# Nanobody variants against a TtuA-like protein

The target is the 2-thiouridine synthetase TtuA-like N-terminal LIM domain-containing protein from Methanocorpusculaceae.

Target sequence: MKCSRCGNDAVIVQDYAGVALCSRHAAADIEAKAKREVRKCGGITSGEKLFIMGGGSAESHALSTLLSVILAGRRDITFTTDVASATAVVTADTLDDIAEHLLCQVCRGDAAELLAVPEKKTLRPLSVVPRTEVCFYARHHGWTGDCSTQDSSAFCSDIAAFLKTFSADHPSAAYALKRISDQLPDLYLERQNHAV

Starting nanobody, numbered sequentially like the target: EVQLVESGGGLVQPGGSLTLSCAASGSSIRNGNMAWYRQAPGKKRELVAGISPIDITDYMDSVKGRFTISRDNAKNSVYLQMNSLRAEDTAVYYCAAYVYFKLGRYYTYWGQGTLVTVSS

This is the structural model for those sequences.
């Protein structure tokens, strides 16, 4: 399989986009997606103090690397280990994490959780990146280890397994779930403001 | 569920040193936010030192240069090295872990505390 962008050997296949990418173009694609997602969620504005919430080992390494790229040349951004003093929270949530969480809460009937909005500004640079590509990005940048599965309830583990199988035949499913996850709180608040 | 057990507190003379340890069980702290807090009698609990999942450290101003936070992921433990201790460092010291949930949600777990007394 050859890279869709340059003709070198591909290392990942993005069925959801109909392309295959070499290492260089895959890393660039992930970085571009992360940058765009940060901008969509309000960006990293002047003087922000960032609180980092990690994920698995690969996710935290990928996030650290992405932040160094995103913040290159920024002297006005600091990090804090005190969430109360932070102006924004940055998470390592992947596309899979968001899609699995949404579907799990739907299947539990938990409308309150579906509509929950974080109290503090929250940036999710990896939220449009599949877990397998996050693992690639971490390894591309020197991380060594096995990409781990996270602990979850038996119920939510069953949902994650279902979504993995379903996505094999429907590559855009996780992106559709992410889109809904992004839209629901805003749509609910908008209706509350316009309805009597 | 995460359990945190502090140790290493005690009585020490001004200028002395102590190392506090926090052993975590129930879940790995490899990628967690870990912190040490302290509470002196009649005062609010305050952040002393923290370490992020990407190994960024932070310290309250009065302890910078004297205290060092570190972690040993193989032992699932976090440490606070306290040097040049002063009377105002007397407090109960607590280990805290921020247990990550998806979508930016988290719970904070606390240890039971270890008493540090700095007295002549």
């Amino acid at each position: 399989m050859k890279c869709s962008r340059c003709g070198n050997d591909a290392v990942i296949v993005q069925d959801y986009a109909g392309v295959a990418l070499c290492s260089r173009h895959a890393a660039a694609d992930i970085e571009a997606k992360a940058k765009r997602e940060v901008r969509k969620c309000g960006g990293i504005t002047s003087g922000e103090k960032l609180f980092i919430m990690g994920g698995g080992s690969a996710e935290s390494h990928a996030l650290s690397t992405l932040l160094s790229v995103i913040l290159a040349g920024r002297r006005d951004i600091t990090f804090t280990t005190d969430v109360a003093s932070a102006t924004a929270v940055v998470t390592a949530d992947t596309l899979d994490d968001i899609a699995e969480h949404l579907l799990c809460q739907v299947c539990r009937g938990d409308a309150a959780e579906l509509l929950a909005v974080p109290e503090k500004k929250t940036l999710r640079p990896l939220s449009v990146v599949p877990r397998t590509e996050v693992c690639f990005y971490a390894r591309h940048h020197g991380w060594t280890g096995d990409c781990s599965t996270q602990d979850s309830s038996a119920f939510c583990s069953d949902i994650a397994a279902f979504l993995k199988t379903f996505s094999a035949d429907h590559p855009s499913a996780a992106y559709a779930l992410k889109r809904i996850s992004d839209q629901l709180p805003d749509l609910y608040l908008e209706r509350q403001n316009h309805a009597v | 569920e995460v359990q945190l057990v502090e140790s290493g507190g005690g009585l020490v003379q001004p200028g002395g040193s102590l190392t506090l340890s926090c052993a975590a069980s129930g879940s790995s702290i490899r990628n967690g936010n870990m912190a040490w807090y302290r509470q002196a009698p009649g005062k609010k609990r305050e952040l002393v030192a923290g370490i992020s999942p990407i190994d960024i450290t932070d310290y309250m101003d009065s302890v910078k240069g004297r205290f060092t936070i570190s972690r040993d992921n193989a032992k699932n433990s976090v440490y606070l090295q306290m040097n040049s201790l002063r009377a105002e460092d007397t407090a109960v010291y607590y280990c805290a872990a921020y247990v990550y949930f998806k979508l930016g949600r988290y719970y904070t777990y606390w240890g039971q505390g270890t008493l540090v007394t700095v007295s002549s």

All structures and binding effects here are computed, not measured.

## 1. Tyr98 to Pro

Tyr98, in CDR3 of the starting parent, rests against target Phe51. The predicted call on proline here is reduced binding. Pro98 still meets Phe51, so the cost may lie in a constrained backbone or the lost amide hydrogen.

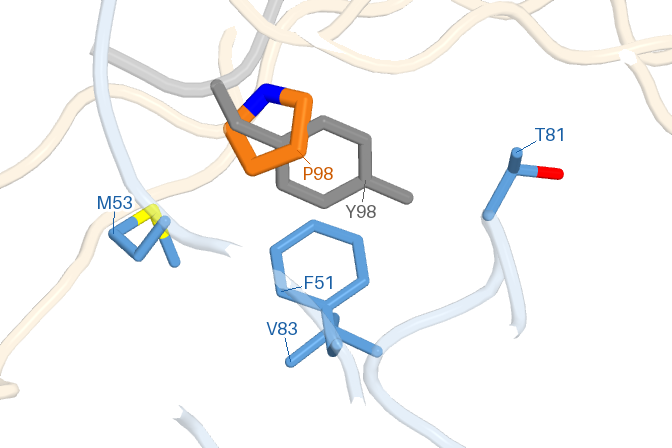
Tyr98 (gray) to Pro (orange), with target Phe51, Met53, Thr81 and Val83 in blue. Here and below, any dashes link polar atoms that lie close in one sampled model; only those that persist from model to model count as bonds in the text.

## 2. Pro53 to Glu, Tyr98 to Arg

Pro53 in CDR2 lies against target Ile52 and Gly54, and Tyr98 against target Phe51. Upon these changes, the complex is predicted to form far less readily. No reliable pose emerges. Charges probably suit these nonpolar contacts poorly, though neither change can be blamed alone.

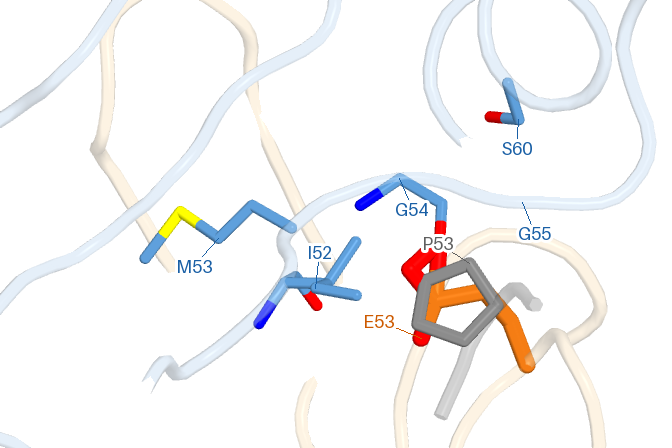
Pro53 to Glu, with target Ile52, Gly54 and Ser60.

## 3. Asn31 to His, Leu103 to Gln

Asn31 in CDR1 hydrogen-bonds to the target's Gly55 backbone and touches Ser57. Leu103 in CDR3 sits among target Ile98, His101 and Arg124, its backbone bonding to Asp93 and Arg124. Should both changes be adopted, the target is expected to be held about equally tightly, and the parent stays.

His31 touches target Gly56 and Ser57. Gln103 keeps target His101 and hydrogen-bonds to Ser181, while binder Lys102 also reaches His101. These gains may offset the losses.

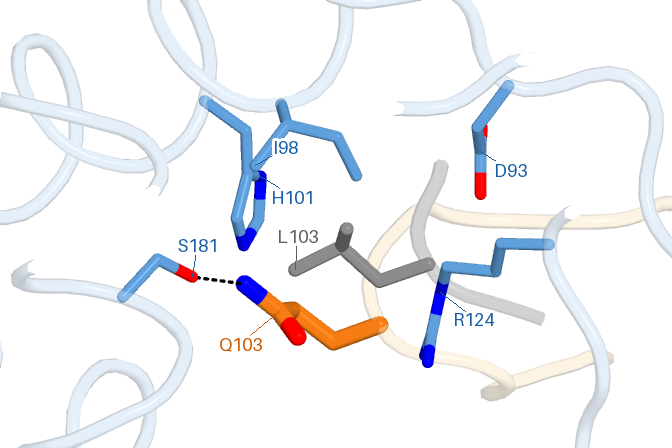
Leu103 to Gln, with target His101, Arg124 and Ser181.

## 4. Ile56 to Ser, Asp58 to Asn

In CDR2, Ile56 contacts target Phe79 and Asp58 contacts target Thr81. As a result of the two changes, predicted affinity decreases. Ser56 still touches Phe79, Asn58 hydrogen-bonds to Thr81, and binder Asn31 and Ile54 gain interactions, so the contacts do not explain the decline.

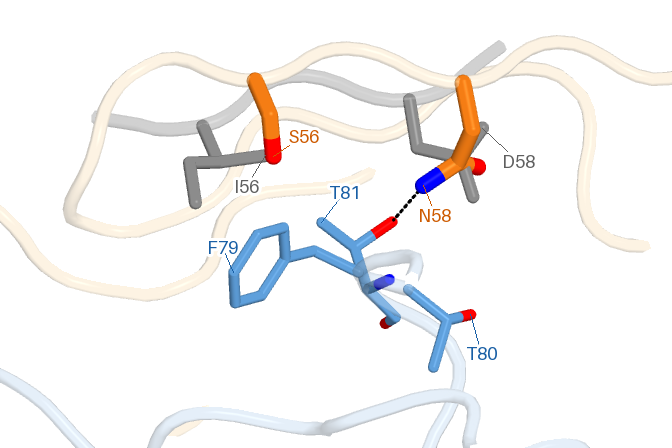
Asp58 to Asn and Ile56 to Ser, with target Phe79, Thr80 and Thr81.

## 5. Ile54 to Gln, Tyr100 to Asp

Ile54 in CDR2 touches target Ile52 and Ser64. Tyr100 in CDR3 covers target Met53, Gly54 and Thr91 and hydrogen-bonds to Asp93. The prediction for this mutant is essentially unchanged binding, so the parent stays.

Gln54 keeps both contacts and adds a hydrogen bond to Ser64, while Asp100 retains only Met53. New bonds from binder Asn33 and Tyr37, to target Gly54 and Asp82 respectively, may compensate for lost packing.

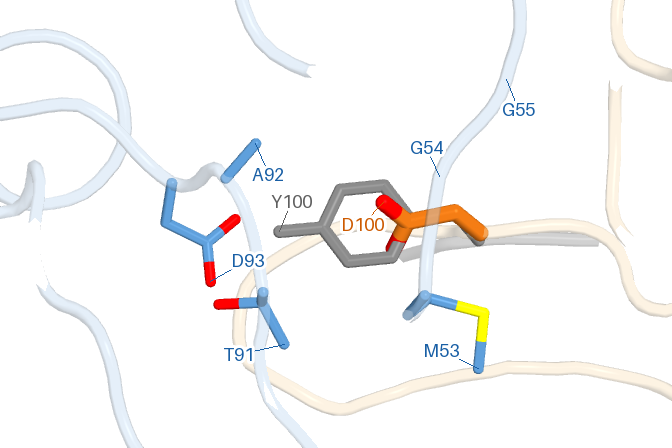
Tyr100 to Asp, with target Met53, Gly54, Thr91 and Asp93.

## 6. Tyr98 to Phe, Tyr106 to Arg

Tyr98 meets target Phe51, and Tyr106, also in CDR3, lies on target Met53 and Val83. With both replaced, the modelled complex forms far less readily. It has no dependable pose. Phenylalanine removes only a hydroxyl, so arginine facing a hydrophobic patch is the likelier cause, though it is not tested alone.

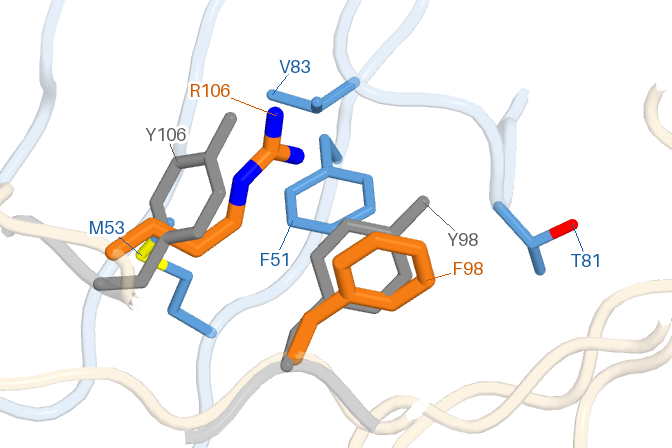
Tyr98 to Phe and Tyr106 to Arg laid onto the parent's pose, with target Phe51, Met53 and Val83.

## 7. Asn31 to Phe, Tyr106 to Asn

Asn31 bonds to the target's Gly55 backbone, and Tyr106 spans target Met53 and Val83. Should these changes be adopted, a weaker hold is predicted. Phe31 only grazes target Gly55 and Gly56, and Asn106 keeps Met53 but loses Val83. Either the missing bond or the reduced hydrophobic cover could be responsible.

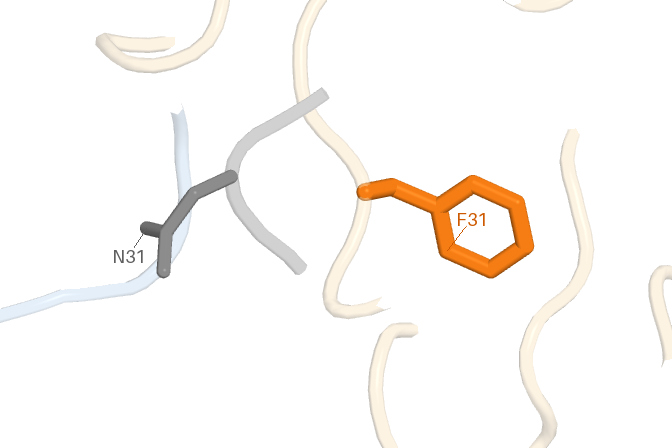
Asn31 to Phe, with the parent laid onto the new pose and no target residue near enough to draw.

## 8. Asn33 to Asp, Leu103 to Tyr, Tyr106 to Val

Asn33 in CDR1 touches target Phe51 and bonds to the Ile52 backbone. Leu103 contacts target Ile98, His101 and Arg124, and Tyr106 covers target Met53 and Val83. As a result of these changes, computed affinity falls sharply. The binder cannot be placed with confidence. A buried charge at 33, crowding at 103 and shorter reach at 106 are all plausible causes.

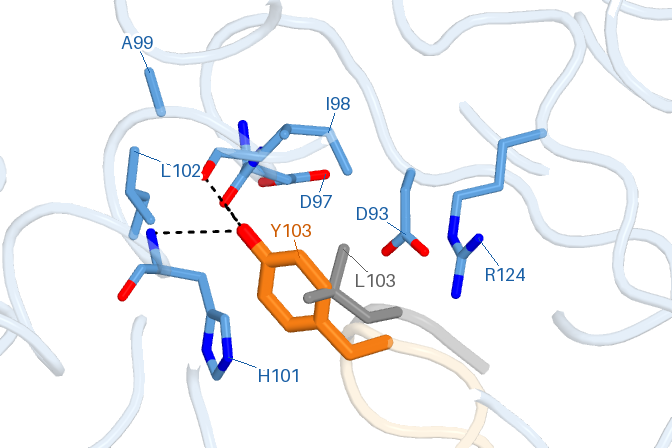
Leu103 to Tyr, with target Asp93, Ile98, His101 and Arg124.

## 9. Gly32 to Val, Tyr98 to Ile, Tyr100 to Gly

Gly32 in CDR1 has no stable contact. Tyr98 meets target Phe51, and Tyr100 engages target Met53, Gly54, Thr91 and Asp93. The predicted call is enhanced binding, and this mutant becomes the parent.

Val32 also lacks a steady partner, Ile98 keeps Phe51, and Gly100 scarcely reaches Met53. Binder Lys102 gains target His101. Glycine may let CDR3 settle more comfortably, but the contacts explain little and no single change can take the credit.

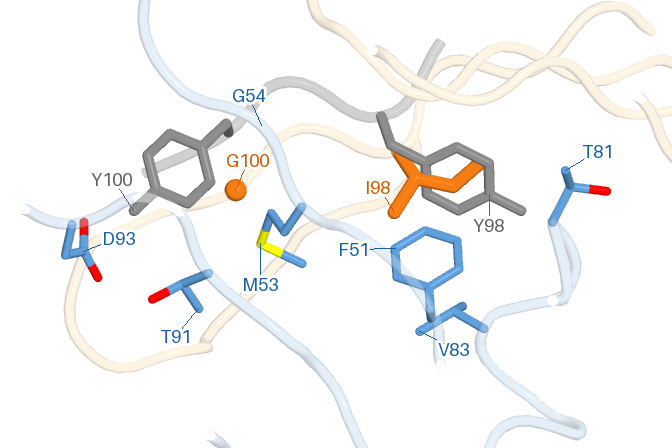
Tyr100 to Gly and Tyr98 to Ile, with target Phe51, Met53 and Asp93.

## 10. Ile51 to Pro, Leu103 to Asp, Arg105 to Phe

Ile51 in CDR2 brushes target Thr81, and Leu103 contacts target His101 and Arg124. Arg105 in CDR3 forms a salt bridge with target Glu113 and touches Ala116. Upon these changes, the complex is expected to form much less readily.

The pose shifts, and framework Leu47 leaves target Asp82. Pro51 rests on Thr81, Asp103 makes only glancing contacts, and Phe105 moves to target Glu119. Losing the salt bridge while adding an acid near Glu113 probably contributes.

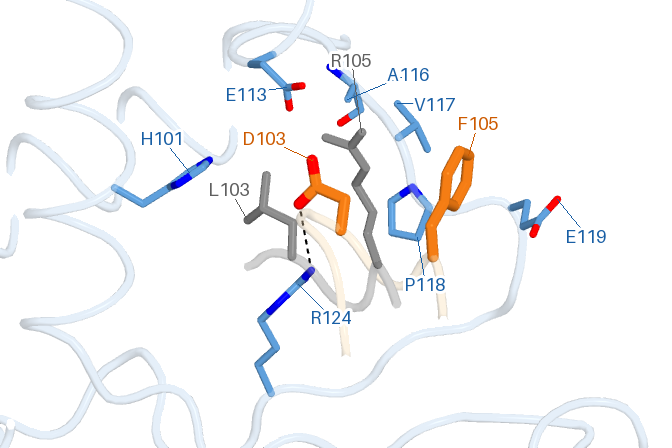
Leu103 to Asp and Arg105 to Phe, with target His101, Glu113, Glu119 and Arg124.

## 11. Asn31 to His, Asn33 to Lys

Asn31 lies against target Gly55 and Ser57, while Asn33 touches target Phe51 and bonds to the Ile52 backbone. Should this pair be adopted, the predicted hold is far weaker. No trustworthy pose results. Since His31 is tolerated in mutant 3, suspicion falls on the long, charged Lys33 beside the target's strand.

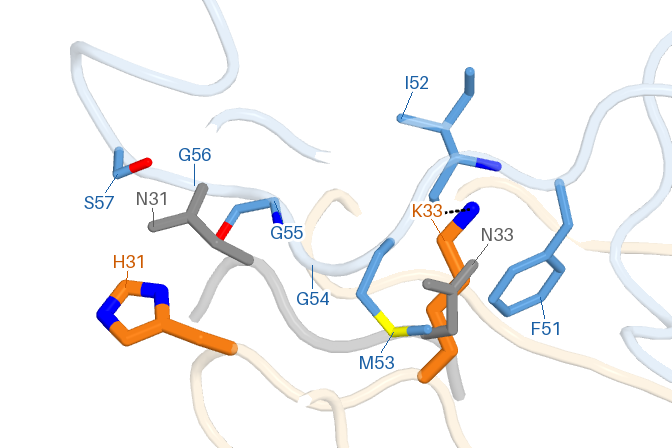
Asn31 to His and Asn33 to Lys, with target Phe51, Ile52, Gly55 and Ser57.

## 12. Asn31 to Leu, Ile56 to Lys, Leu103 to Asp

Asn31 touches target Gly55 and Ser57, Ile56 meets target Phe79, and Leu103 contacts target His101 and Arg124. With these changes, predicted affinity drops steeply.

Leu31 touches target Gly56 and Ser57, and Lys56 stays on Phe79. Asp103 keeps His101, loses Arg124 and sits against target Glu113. Repulsion between the acids would fit both this result and mutant 10, although neither isolates it.

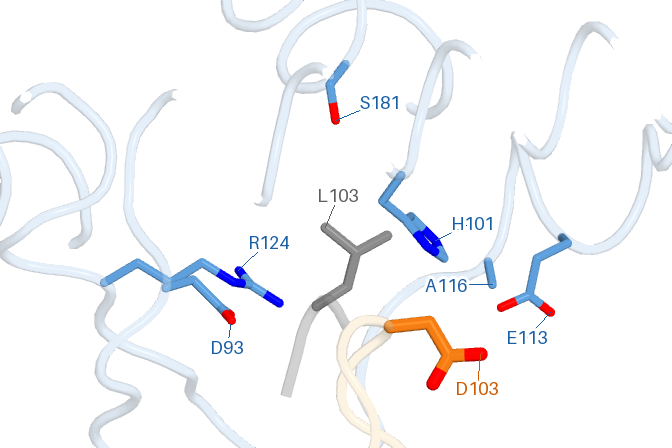
Leu103 to Asp, with target His101, Glu113 and Arg124.

## 13. Asn31 to Leu, Ile54 to His, Lys102 to Leu

Asn31 contacts target Gly55 and Ser57, and Ile54 lies on the target helix at Ser60 and Ser64. Lys102 in CDR3 touches target His101 and forms a salt bridge with Asp97. The computed verdict is reduced binding.

Leu31 touches only target Gly56, and His54 bonds to Ser60 but leaves Ser64. Leu102 meets target Asp93, Asp97 and His101, while binder Leu103 loses His101. A nonpolar side chain between acids is plausibly a poor trade for the salt bridge.

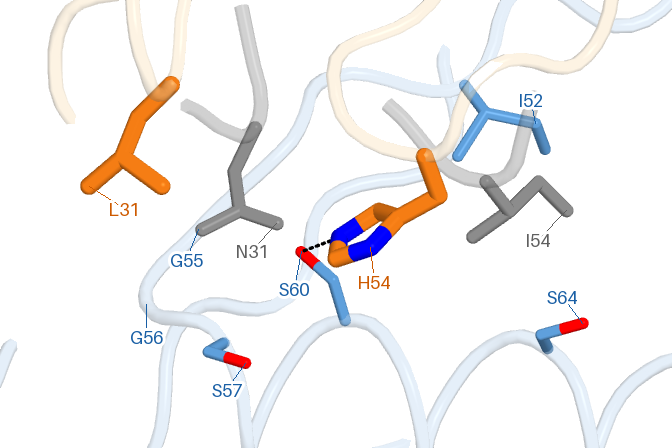
Asn31 to Leu and Ile54 to His, with target Gly56, Ser60 and Ser64.

## 14. Asn33 to Ser, Asp58 to Glu

Asn33 meets target Phe51 and the Ile52 backbone, while Asp58 simply rests on target Thr81. Upon these changes, the complex is predicted to form more readily, and both pass into the new parent.

Ser33 keeps Phe51 but lacks the backbone bond here. Glu58 hydrogen-bonds to target Thr80 and Thr81, including the latter's backbone, and framework Tyr37 bonds to target Asp82. Glutamate's extra methylene probably brings the carboxylate within reach of this loop, though serine may also help.

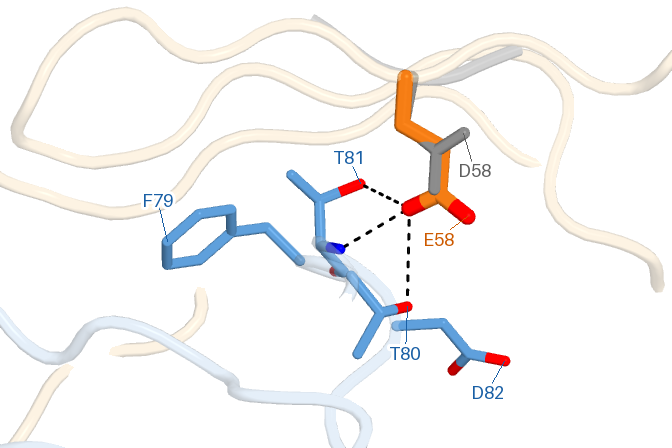
Asp58 to Glu, with target Thr80, Thr81 and Asp82.

## 15. Ile51 to Arg, Pro53 to Tyr

Ile51 skims target Thr81, and Pro53 sits on target Ile52 and Gly54. Should both changes be adopted, the target is expected to be held more weakly.

Arg51 remains peripheral. Tyr53 keeps proline's contacts and bonds to the target's Ser60 backbone, but binder Ile54 loses Ser60 and Lys102 loses target His101. The larger ring may gain its contacts at the expense of others.

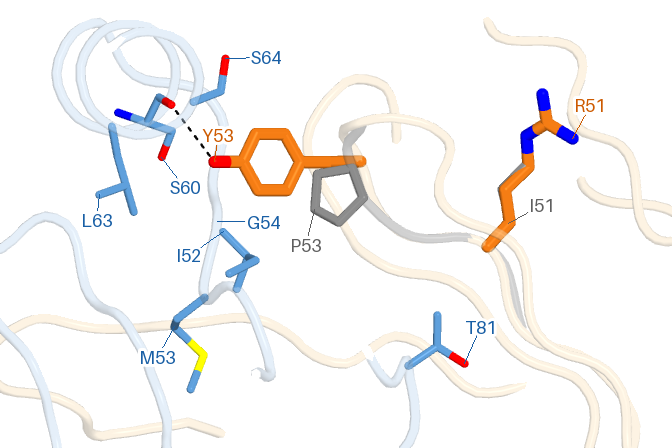
Pro53 to Tyr and Ile51 to Arg, with the parent laid onto the new pose beside target Ile52, Ser60 and Thr81.

## 16. Ile56 to Gly

Ile56 leans on target Phe79. As a result of this one change, predicted affinity increases greatly, and the mutant becomes the parent.

Gly56 hardly contacts Phe79, and the pose shifts. Binder Asn31 now hydrogen-bonds to target His61 and Ser64, while Ser33, Tyr37 and Pro53 lose target Phe51, Asp82 and Gly54 respectively. Removing the side chain, or freeing the backbone, may let the binder reseat against the helix. Serine brings no such gain alongside Asn58 in mutant 4, so small size alone may not suffice.

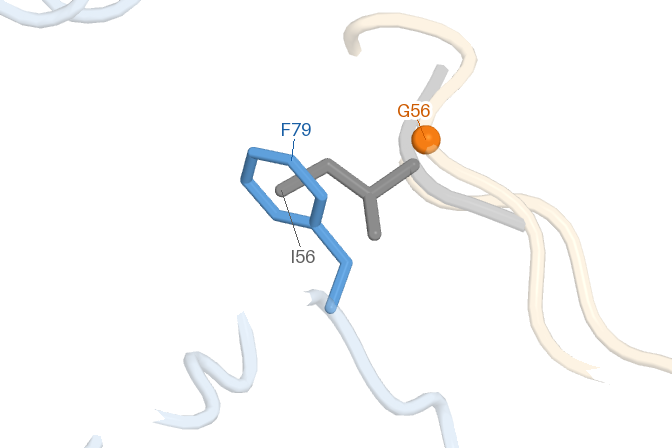
Ile56 to Gly, with the parent laid onto the new pose beside target Phe79.

## 17. Gly50 to Tyr

Gly50 in CDR2 makes only faint contact with target Thr81. The predicted call on tyrosine is reduced binding, and the parent stays.

Tyr50 covers target Phe79, Thr80 and Thr81 and bonds to the Thr80 backbone. Binder Asn31 and Tyr37 also gain bonds, but Glu58 loses Thr80 and Ser33 loses Thr81. The ring appears to displace interactions worth more than those it adds.

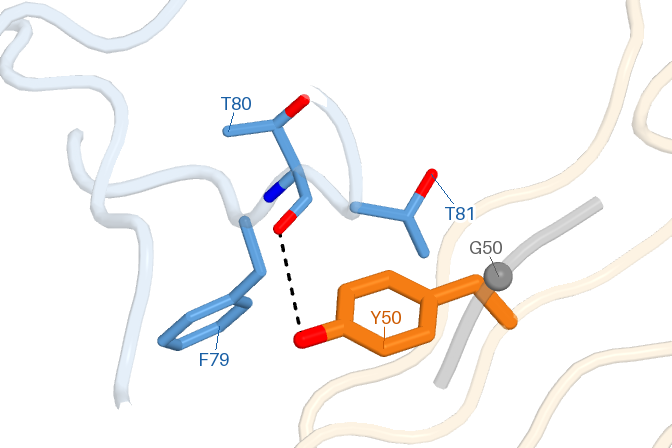
Gly50 to Tyr, with target Phe79, Thr80 and Thr81.

## What the predictions favor

Mutant 16 is the best design, with far stronger predicted binding than the start and a confidently modelled interface. It carries Val32, Ser33, Gly56, Glu58, Ile98 and Gly100.

Final sequence: EVQLVESGGGLVQPGGSLTLSCAASGSSIRNVSMAWYRQAPGKKRELVAGISPIDGTEYMDSVKGRFTISRDNAKNSVYLQMNSLRAEDTAVYYCAAIVGFKLGRYYTYWGQGTLVTVSS

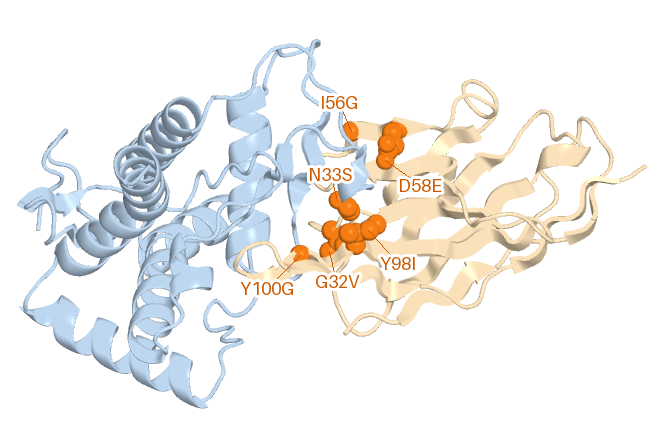
The final complex, with the target pale blue, the binder pale orange and side chains differing from the start as orange spheres.

The predictions favor nonpolar cover on and around the target's Phe51 to Met53 strand. Binder Ile98 sits on Phe51, Pro53 and Ile54 on Ile52, and Tyr106 on Met53 and Val83. Ile54 also reaches target Leu67 and Phe79. Small residues suit the nearby backbone: in the final model, Ser33 bonds to target Ile52 and Gly100 to target Gly54.

Around this core, they favor polar partners: Asn31 for target His61 and Ser64, Glu58 for target Thr80 and Thr81, and a positive Lys102 for target Asp97, despite the target's nearby Arg131. An uncharged residue at 103 suits target His101. Glycine at 56 is the only gain traced to a single change.

They disfavor proline at binder position 98 and tyrosine at 50, each tested alone. Combined changes also argue, less firmly, against charge at 33 or 53, aspartate at 103, and replacing Lys102 or Tyr106.